# Designing a nanobody against a DUF1488 protein

The target was a DUF1488 domain-containing protein from Nitratireductor sp.

Target sequence: MQRLDLRSVRYDRLSGSVLFDARNCVVEVSLEALEALYKRKFDPEEAIVFAVREAKRLTVLAGRIPADDGKIHITTNMLLNDGLFGAENGS

Starting nanobody, numbered sequentially along the chain: QVQLVESGGGLVQAGGSLRLSCAASGSIGNILGMGWYRQAPGKERELVAAIMRNGSIGYADSVKGRFTISRDNAKNTVYLQMNSLKPEDTAVYYCNFMRASDGPTEIEVKQYWGKGTPVTVSS

Predicted structure:
């Protein structure tokens, strides 16, 4: 199980993604994927806050995917189709 | 260096109200957001409410319409007004501040947590 380190989280401007350190890899989720989940626009700082809010879901999803070159990329489809854990619109 | 101090918890009957406060001690700048989480015995910590720097607010579905988050930026303080309390709201409530460090390639965020304030809602 990939446990996300929530004590320090970052947004990478080049990839447009929020990054979490995990046990042996980096887990990333794009700003656009988060916007699709919440059906609203985010600035980068909002993307970080809402990604941390989704940490439980992201941990579960990251556990289903092998890392590629030390990175696990969580896609929009994975977020939107995570019905097993009762995906909900926040706010 | 930064400490968060919660207050306002306690014992209350179902249907009652409580107001939680959380203030940052020390110098804290560039706050992205403030929020409240709760953890009931045997359960995972869950988000209750958050308020962002730009004024955006989010609530957990279980508290919408009953709880109101607010802030006083001059005092670096976040509040949670809890109305129509139910036994299911019994938990330790933790405040959370998120601080950003903005750089040219990355924005880093650190979280600060309070020690928690217990809330018990009796039936």
């Amino acid at each position: 199980m990939q446990r996300l380190d929530l004590r320090s989280v970052r947004y990478d401007r080049l990839s447009g993604s929020v990054l979490f350190d995990a046990r042996n890899c980096v887990v990333e989720v794009s700003l656009e994927a988060l916007e699709a989940l919440y059906k609203r626009k985010f600035d980068p700082e909002e993307a970080i806050v809402f990604a941390v809010r989704e940490a439980k879901r992201l941990t579960v999803l990251a556990g289903r995917i092998p890392a590629d070159d030390g990175k696990i990329h969580i896609t929009t489809n994975m977020l939107l189709n995570d019905g097993l854990f009762g995906a909900e619109n926040g706010s | 260096q930064v400490q968060l101090v919660e207050s306002g918890g306690g014992l209350v009957q179902a249907g009652g109200s409580l107001r939680l406060s959380c203030a940052a001690s020390g110098s804290i700048g560039n706050i992205l957001g403030m929020g409240w989480y709760r953890q009931a015995p045997g359960k995972e910590r869950e988000l209750v409410a958050a308020i962002m720097r730009n004024g955006s607010i989010g609530y957990a579905d279980s508290v919408k319409g009953r709880f109101t988050i607010s802030r006083d930026n001059a005092k670096n303080t976040v509040y949670l007004q809890m109305n129509s309390l139910k036994p299911e709201d019994t938990a330790v409530y933790y405040c959370n501040f998120m601080r950003a460090s903005d750089g040219p390639t990355e924005i880093e965020v650190k979280q600060y947590w309070g020690k928690g304030t217990p809330v018990t809602v009796s039936s």

Every structure and binding outcome below is a computer model's prediction rather than a measurement.

## Across the three CDRs

The first candidate was L32I/G58V/E106T. The binder's Leu32 in CDR1 lay against the target's Glu45 and Val49, while Gly58 in CDR2 only grazed target Ser91. Glu106 in CDR3 formed a salt bridge with target Arg10 and touched Tyr11, but sat near the like-charged Asp12. The candidate ranked far higher and became the baseline. Ile32 met target Glu45 and Ile48, Val58 rested on Phe50 and Arg53, and Thr106 kept only light contacts. Covering a hydrophobic patch and relieving a repulsion may both have helped, though the substitutions cannot be credited separately.

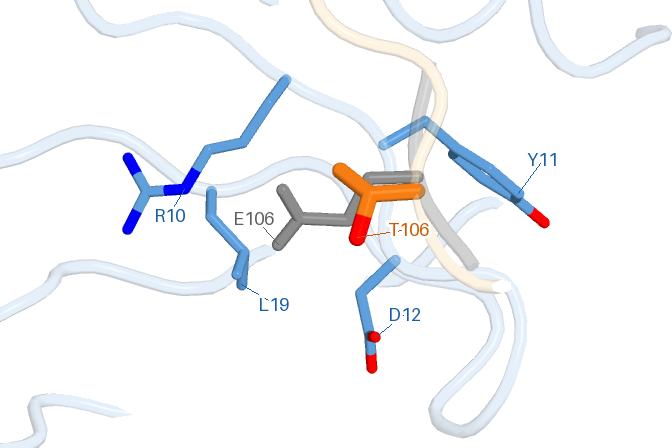
E106T near target Arg10, Tyr11 and Asp12, with the old side chain gray, the new one orange and the target's residues blue. These views use one predicted model apiece and draw its polar contacts as dashes; a bond that most other predictions lack is treated as absent in the text.

Next came I32R/Q111L. The binder's Ile32 touched target Glu45 and Ile48, and Gln111 in CDR3 hydrogen-bonded to the backbone of target Leu6. The pair was predicted to be very harmful. Arg32 gained a salt bridge with Glu45, and Leu111 lay along target Leu6, Arg7 and Val9. However, the binder's Met52 lost target Glu46 and Phe50, and its Asn54 lost a hydrogen bond to Glu46. The new contacts may have come at the cost of seating CDR2.

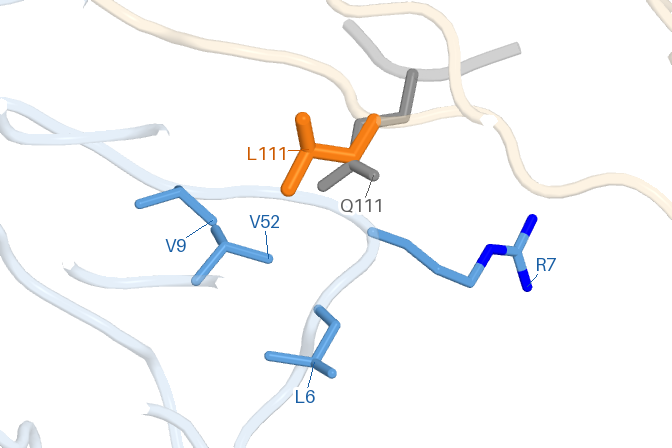
Q111L beside target Leu6, Arg7, Val9 and Val52.

S56R/D102P/G103T changed the binder's Ser56, which hydrogen-bonded to target Glu46, and two CDR3 residues that held target Arg13, Asp102 by a salt bridge and Gly103 through its backbone. Together they were predicted to be harmless, and the baseline stayed. Arg56 paired with Glu46 but approached the positive target Arg40. Pro102 gave up the salt bridge, while Thr103 kept the backbone bond. Gains and losses may have cancelled.

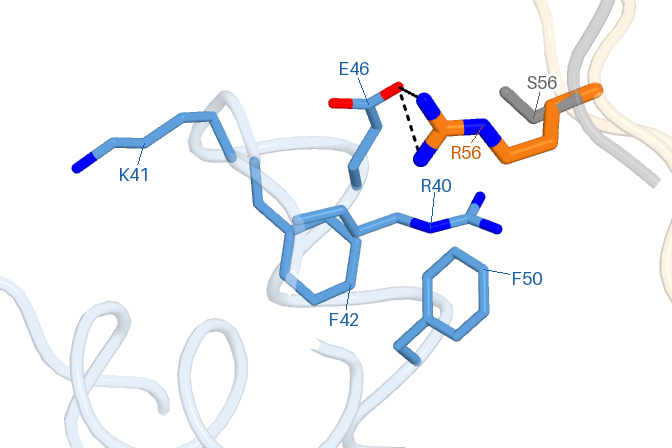
S56R among target Arg40, Glu46 and Phe50.

In R53G/G103T/E108D, the binder's Arg53 had formed a salt bridge with target Glu45, Gly103 had bonded to target Arg13, and Glu108 had brushed target Arg10. This candidate ranked lower. Gly53 made no lasting contact, while Thr103 and Asp108 behaved much like the residues they replaced. Glycine at 53 was the likeliest culprit, perhaps because it made CDR2 more flexible.

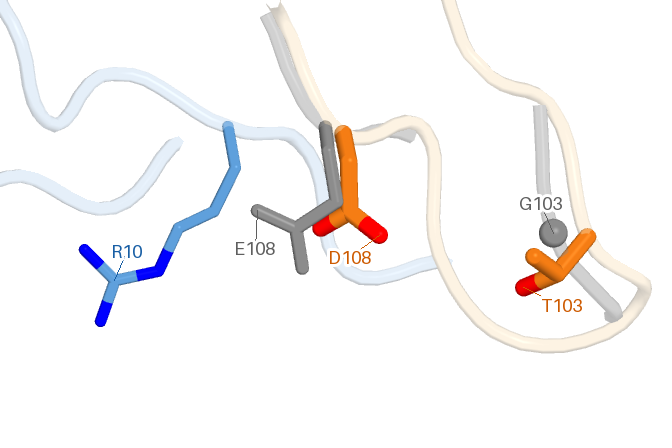
G103T and E108D, with target Arg10.

## CDR3 along the target's strand

I32D/D102I/I107N altered the binder's Ile32, beside target Glu45 and Ile48, and Asp102, the partner of target Arg13. It also replaced Ile107, which paired backbone to backbone with target Tyr11 and laid its side chain against Tyr11, Arg13 and Ile48. The candidate ranked far lower. The nanobody shifted, and its Thr105 lost a backbone bond to Arg13. Asp32 faced the like-charged Glu45, Ile102 touched target Tyr11 and Pro44, and Asn107 kept only a hydrogen bond to the Tyr11 backbone. Repulsion and lost hydrophobic contact were both plausible causes.

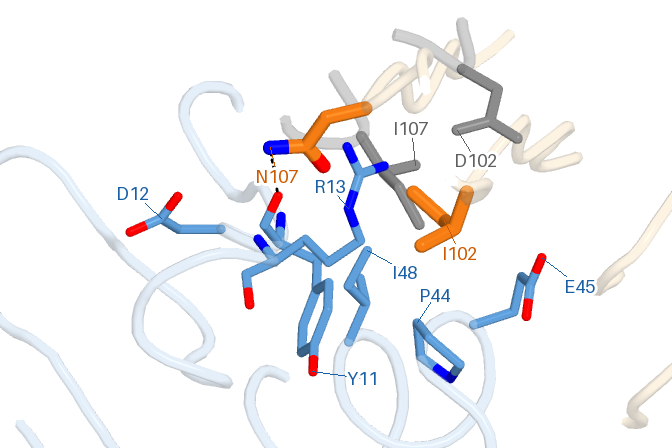
I107N and D102I near target Tyr11, Arg13, Pro44 and Ile48.

Y59F/P104L/I107F combined the same Ile107 site with two peripheral binder residues, Tyr59 and Pro104, which grazed target Arg53 and Arg13 respectively. The set was predicted to be strongly harmful. Phe59 changed little and Leu104 lost contact. Phe107 kept the backbone pairing and also reached target Pro44 and Glu45, but the binder's Val109 came away from target Val9. The ring may have been too bulky to let CDR3 lie properly along the strand.

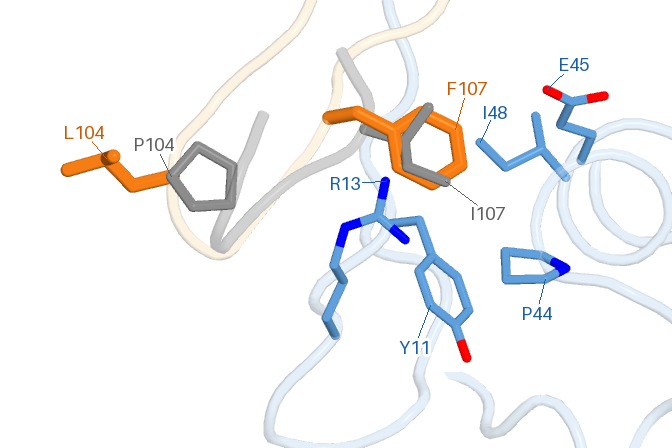
I107F and P104L, with target Tyr11, Arg13, Pro44, Glu45 and Ile48.

V58R/T106Y/V109Y enlarged three binder residues. Val58 had covered target Phe50 and Arg53, Thr106 had skimmed Tyr11 through Arg13, and Val109 had rested on Val9 and Ile48. The candidate ranked far lower, and the model could not place it reliably, so its contacts could not be read. Crowding at the two valine sites was a reasonable guess.

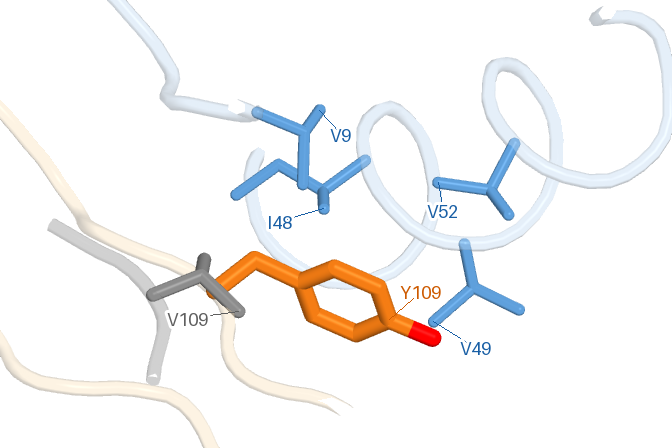
V109Y with target Val9, Ile48, Val49 and Val52.

I32Y/S56Y put tyrosines in place of the binder's Ile32, next to target Glu45 and Ile48, and Ser56, bonded to target Glu46. This too was predicted to be very harmful. No dependable binding arrangement emerged, leaving no contacts to explain the drop or to divide the blame.

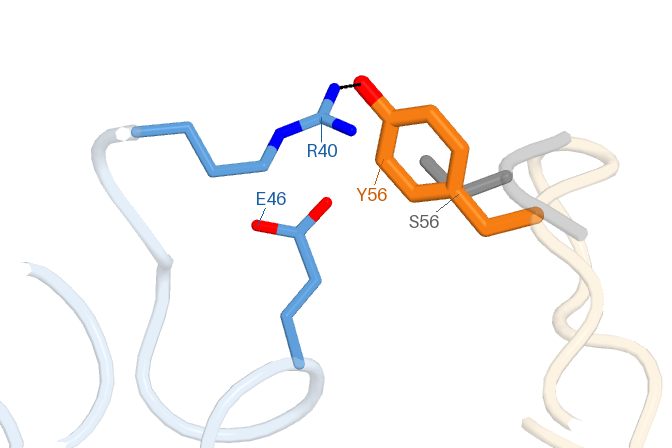
S56Y with target Arg40 and Glu46.

T106V/I107K/Q111L replaced the binder's lightly engaged Thr106, its Ile107 against target Tyr11, Arg13 and Ile48, and its Gln111 bonded to target Leu6. It ranked far below the baseline. Val106 touched target Arg10, and Leu111 spread over target Leu6, Arg7, Val9 and Val52. Lys107 kept the backbone pairing and formed a salt bridge with target Glu45, but abandoned isoleucine's side-chain contacts. A charge pair was probably a poor exchange for that hydrophobic fit, though Leu111 was also suspect.

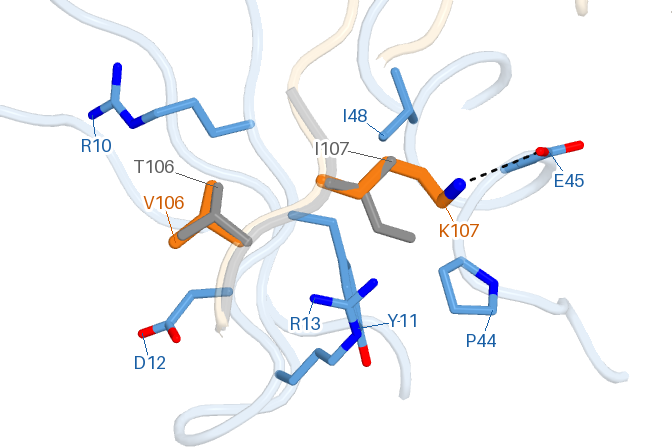
I107K and T106V near target Arg10, Tyr11, Arg13, Glu45 and Ile48.

In Y59E/G103D/Q111Y, the binder's Tyr59 had brushed target Arg53, Gly103 had bonded to target Arg13, and Gln111 had bonded to the backbone of target Leu6. The substitutions were predicted to be severely harmful. Glu59 gained a backbone bond to Arg53, but Asp103 and Tyr111 touched the target only faintly. The binder's Met52, Met98 and Val109 also lost target Phe50, Val52 and Val9 respectively, suggesting that the hydrophobic center had loosened.

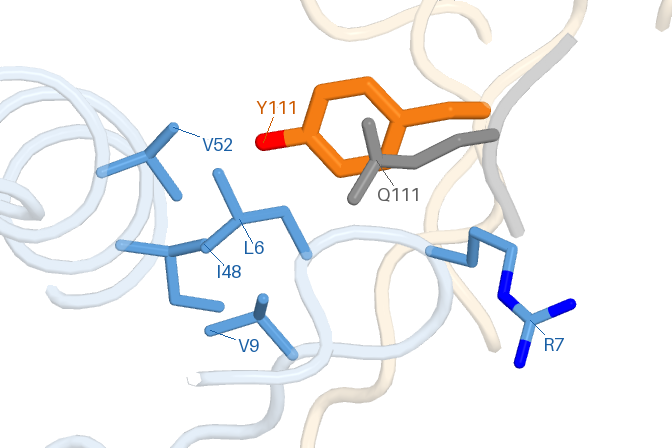
Q111Y near target Leu6, Arg7, Val9, Ile48 and Val52.

## CDR2 and the tip of CDR3

N54T/G103P/P104V changed the binder's Asn54, hydrogen-bonded to target Glu46, along with Gly103 and Pro104, which respectively bonded to and grazed target Arg13. The candidate ranked far lower. Thr54 still bonded to Glu46, and Val104 took over the backbone bond to Arg13, so the contacts did not explain the result. Moving the proline may have strained the turn.

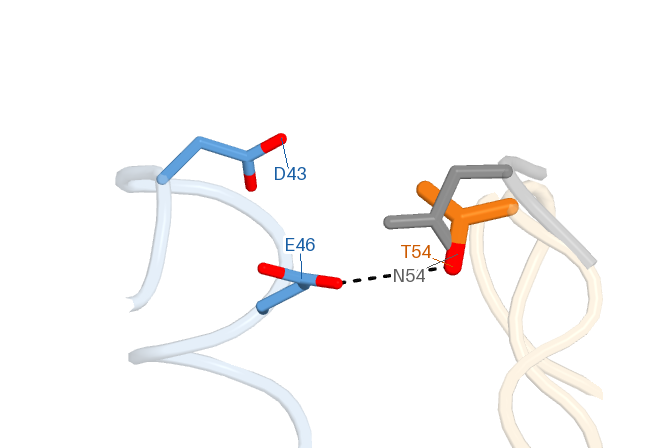
N54T beside target Asp43 and Glu46.

M52L/G103T replaced the binder's Met52, which lay across target Glu46, Val49 and Phe50, and again Gly103, bonded to target Arg13. The pair was predicted to be helpful and became the baseline. Leu52 kept Glu46 and Val49 but not Phe50, and Thr103 merely brushed Arg13. The gain therefore did not come from added contacts. The less flexible leucine may have suited the helix surface, although it was never tested alone.

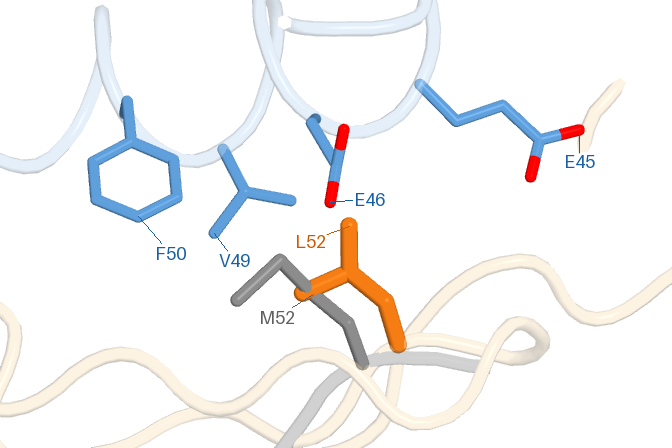
M52L against target Glu45, Glu46, Val49 and Phe50.

I57T/P104S involved the binder's Ile57, which had no consistent contact, and Pro104, at the fringe of target Arg13. The candidate ranked about level, and the baseline was kept. Thr57 grazed target Phe50 and Ser104 grazed Arg13. Both positions were probably exposed enough to accept small polar residues.

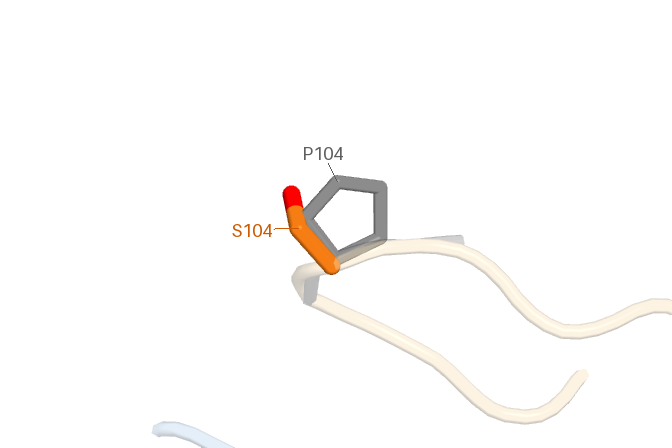
P104S, with no target residue close enough to be drawn.

In I32F/R53L/I57F, the binder's Ile32 had touched target Glu45, its Arg53 had formed a salt bridge with that same residue, and Ile57 had been free. The combination was predicted to be harmless and was not carried forward. Phe32 still met Glu45, Leu53 lost contact, and Phe57 brushed target Phe50. The salt bridge thus appeared dispensable, unless the phenylalanines compensated for it.

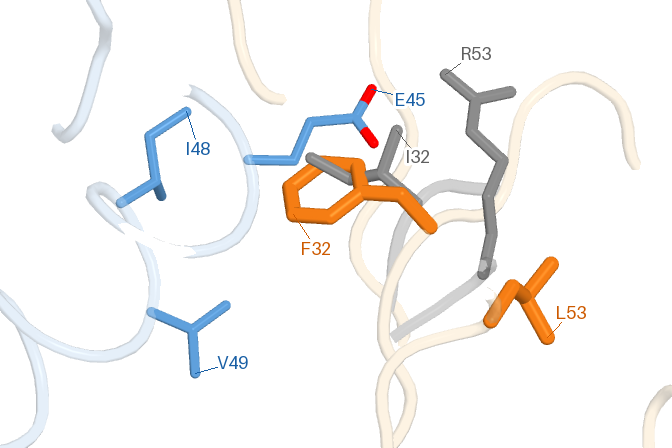
I32F and R53L near target Glu45, Ile48 and Val49.

R53G/T106S shortened the binder's Arg53, paired with target Glu45, and Thr106, which in this baseline leaned on target Arg10. It ranked lower. Gly53 was out of contact, and Ser106 only skimmed target Tyr11 and Arg13. Both candidates with Gly53 had fallen while the one with Leu53 had not, which suggested that loop flexibility mattered more than the missing charge.

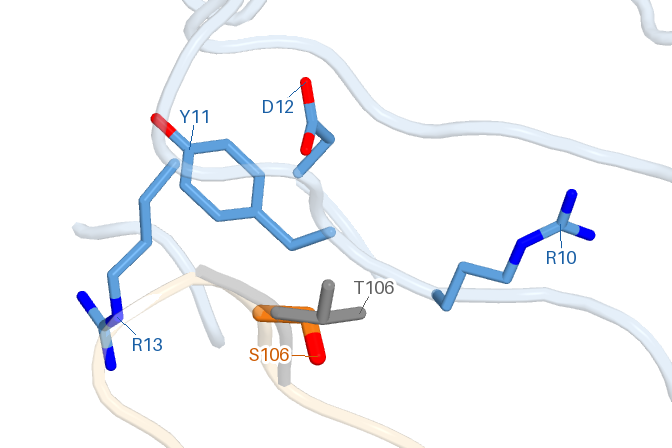
T106S beside target Arg10, Tyr11, Asp12 and Arg13.

## Around the target's helix

V58Y/E108W/Q111Y placed aromatics at the binder's Val58, on target Phe50 and Arg53, at Glu108, near target Arg10, and at Gln111, bonded to target Leu6. The candidate was predicted to be highly harmful. Tyr58 kept valine's partners and added a hydrogen bond to Arg53, Trp108 lay on Arg10, and Tyr111 met target Val9 and Val52. These richer contacts did not account for the drop. Excess bulk or the loss of glutamine's hydrogen bond may have been responsible.

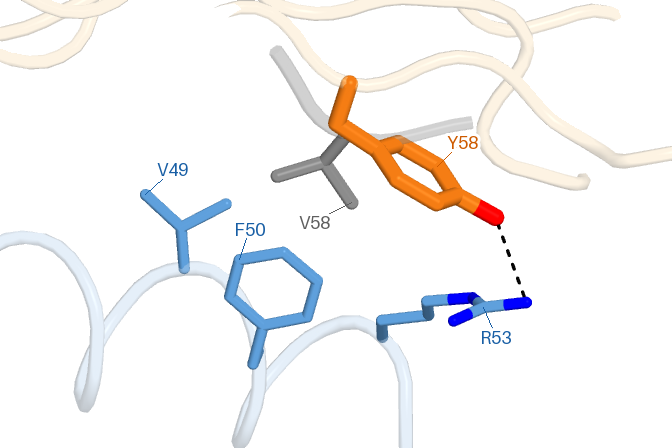
V58Y against target Val49, Phe50 and Arg53.

I32L/S56R/I107V changed the binder's Ile32 beside target Glu45, Ser56 on target Glu46, and Ile107 against target Tyr11, Arg13 and Ile48. It ranked far lower. Leu32 still touched Glu45, and Arg56 again paired with Glu46 near target Arg40, while the binder's Val58 lost target Arg53. Val107 kept Tyr11 but no longer reached Arg13 or Ile48. Since Arg56 had been tolerated earlier, an underfilled site at 107 was a likely cause, possibly compounded by the return to Leu32.

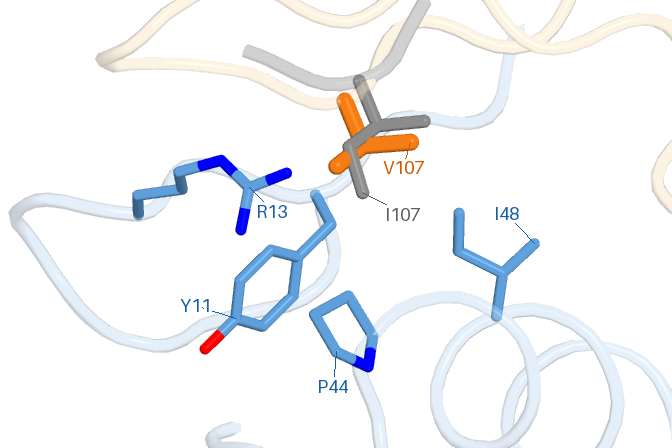
I107V with target Tyr11, Arg13, Pro44 and Ile48.

G29F/I31M/G33A altered three CDR1 residues of the binder, none in regular contact with the target. The set was predicted to be helpful and became the baseline. Phe29 and Met31 stayed clear of the target, Ala33 just reached target Val49, and framework Glu44 gained a salt bridge with target Arg3. Direct contacts explained little, but replacing two glycines may have steadied the loop.

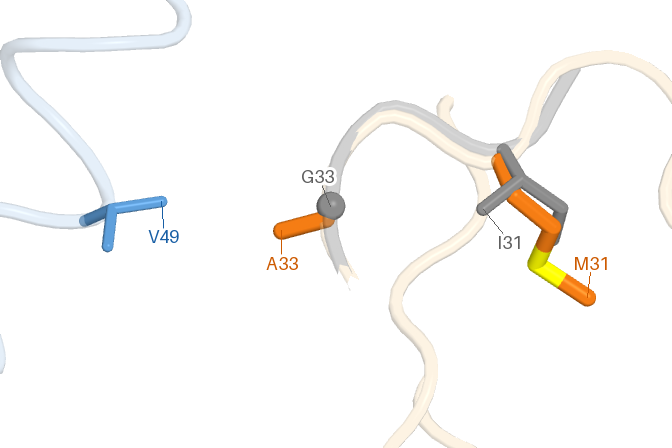
G33A and I31M, with target Val49.

## The whole interface

That candidate was the best overall. It carried G29F/I31M/L32I/G33A/M52L/G58V/G103T/E106T, ranked far higher than the starting nanobody, and had a confidently predicted interface.

Final sequence: QVQLVESGGGLVQAGGSLRLSCAASGSIFNMIAMGWYRQAPGKERELVAAILRNGSIVYADSVKGRFTISRDNAKNTVYLQMNSLKPEDTAVYYCNFMRASDTPTTIEVKQYWGKGTPVTVSS

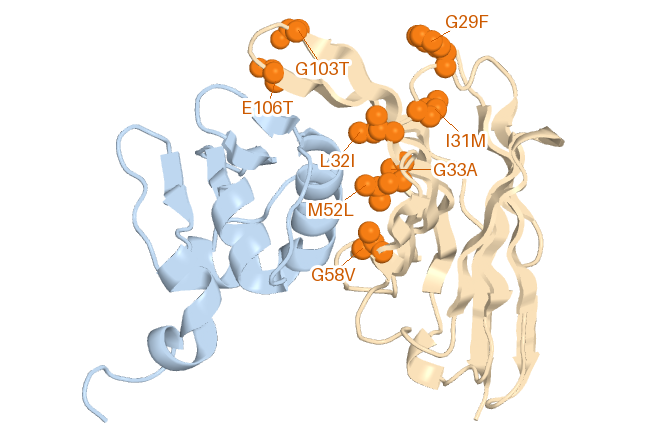
The final complex, with the target pale blue, the binder pale orange and side chains that differ from the start as orange spheres.

Because substitutions always came in groups, the preferences at single positions are inferences. The predictions favored a CDR3 that paired its backbone with the target, through Thr105 to Arg13 and Ile107 to Tyr11. They favored isoleucine at binder position 107 and valine at 109, both against target Ile48, and glutamine at 111, bonded to the backbone of target Leu6. Every candidate that changed 107, 109 or 111 ranked far lower.

Along the target's helix, the predictions favored medium-sized aliphatic side chains on the binder: Ile32 by Glu45, Leu52 on Glu46 and Val49, and Val58 on Val49, Phe50 and Arg53. The best design also kept the small polar Asn54 and Ser56 bonded to target Glu46, and a neutral Thr106 on target Arg10. Binder positions 57 and 102 seemed more forgiving.

The predictions argued against charged residues at binder positions 32 and 107, large ones at 58 and 109, glycine at 53, and probably proline at 103. Added salt bridges and aromatic contacts often accompanied losses, so the predictions favored a close fit of modest side chains over simply touching more of the target.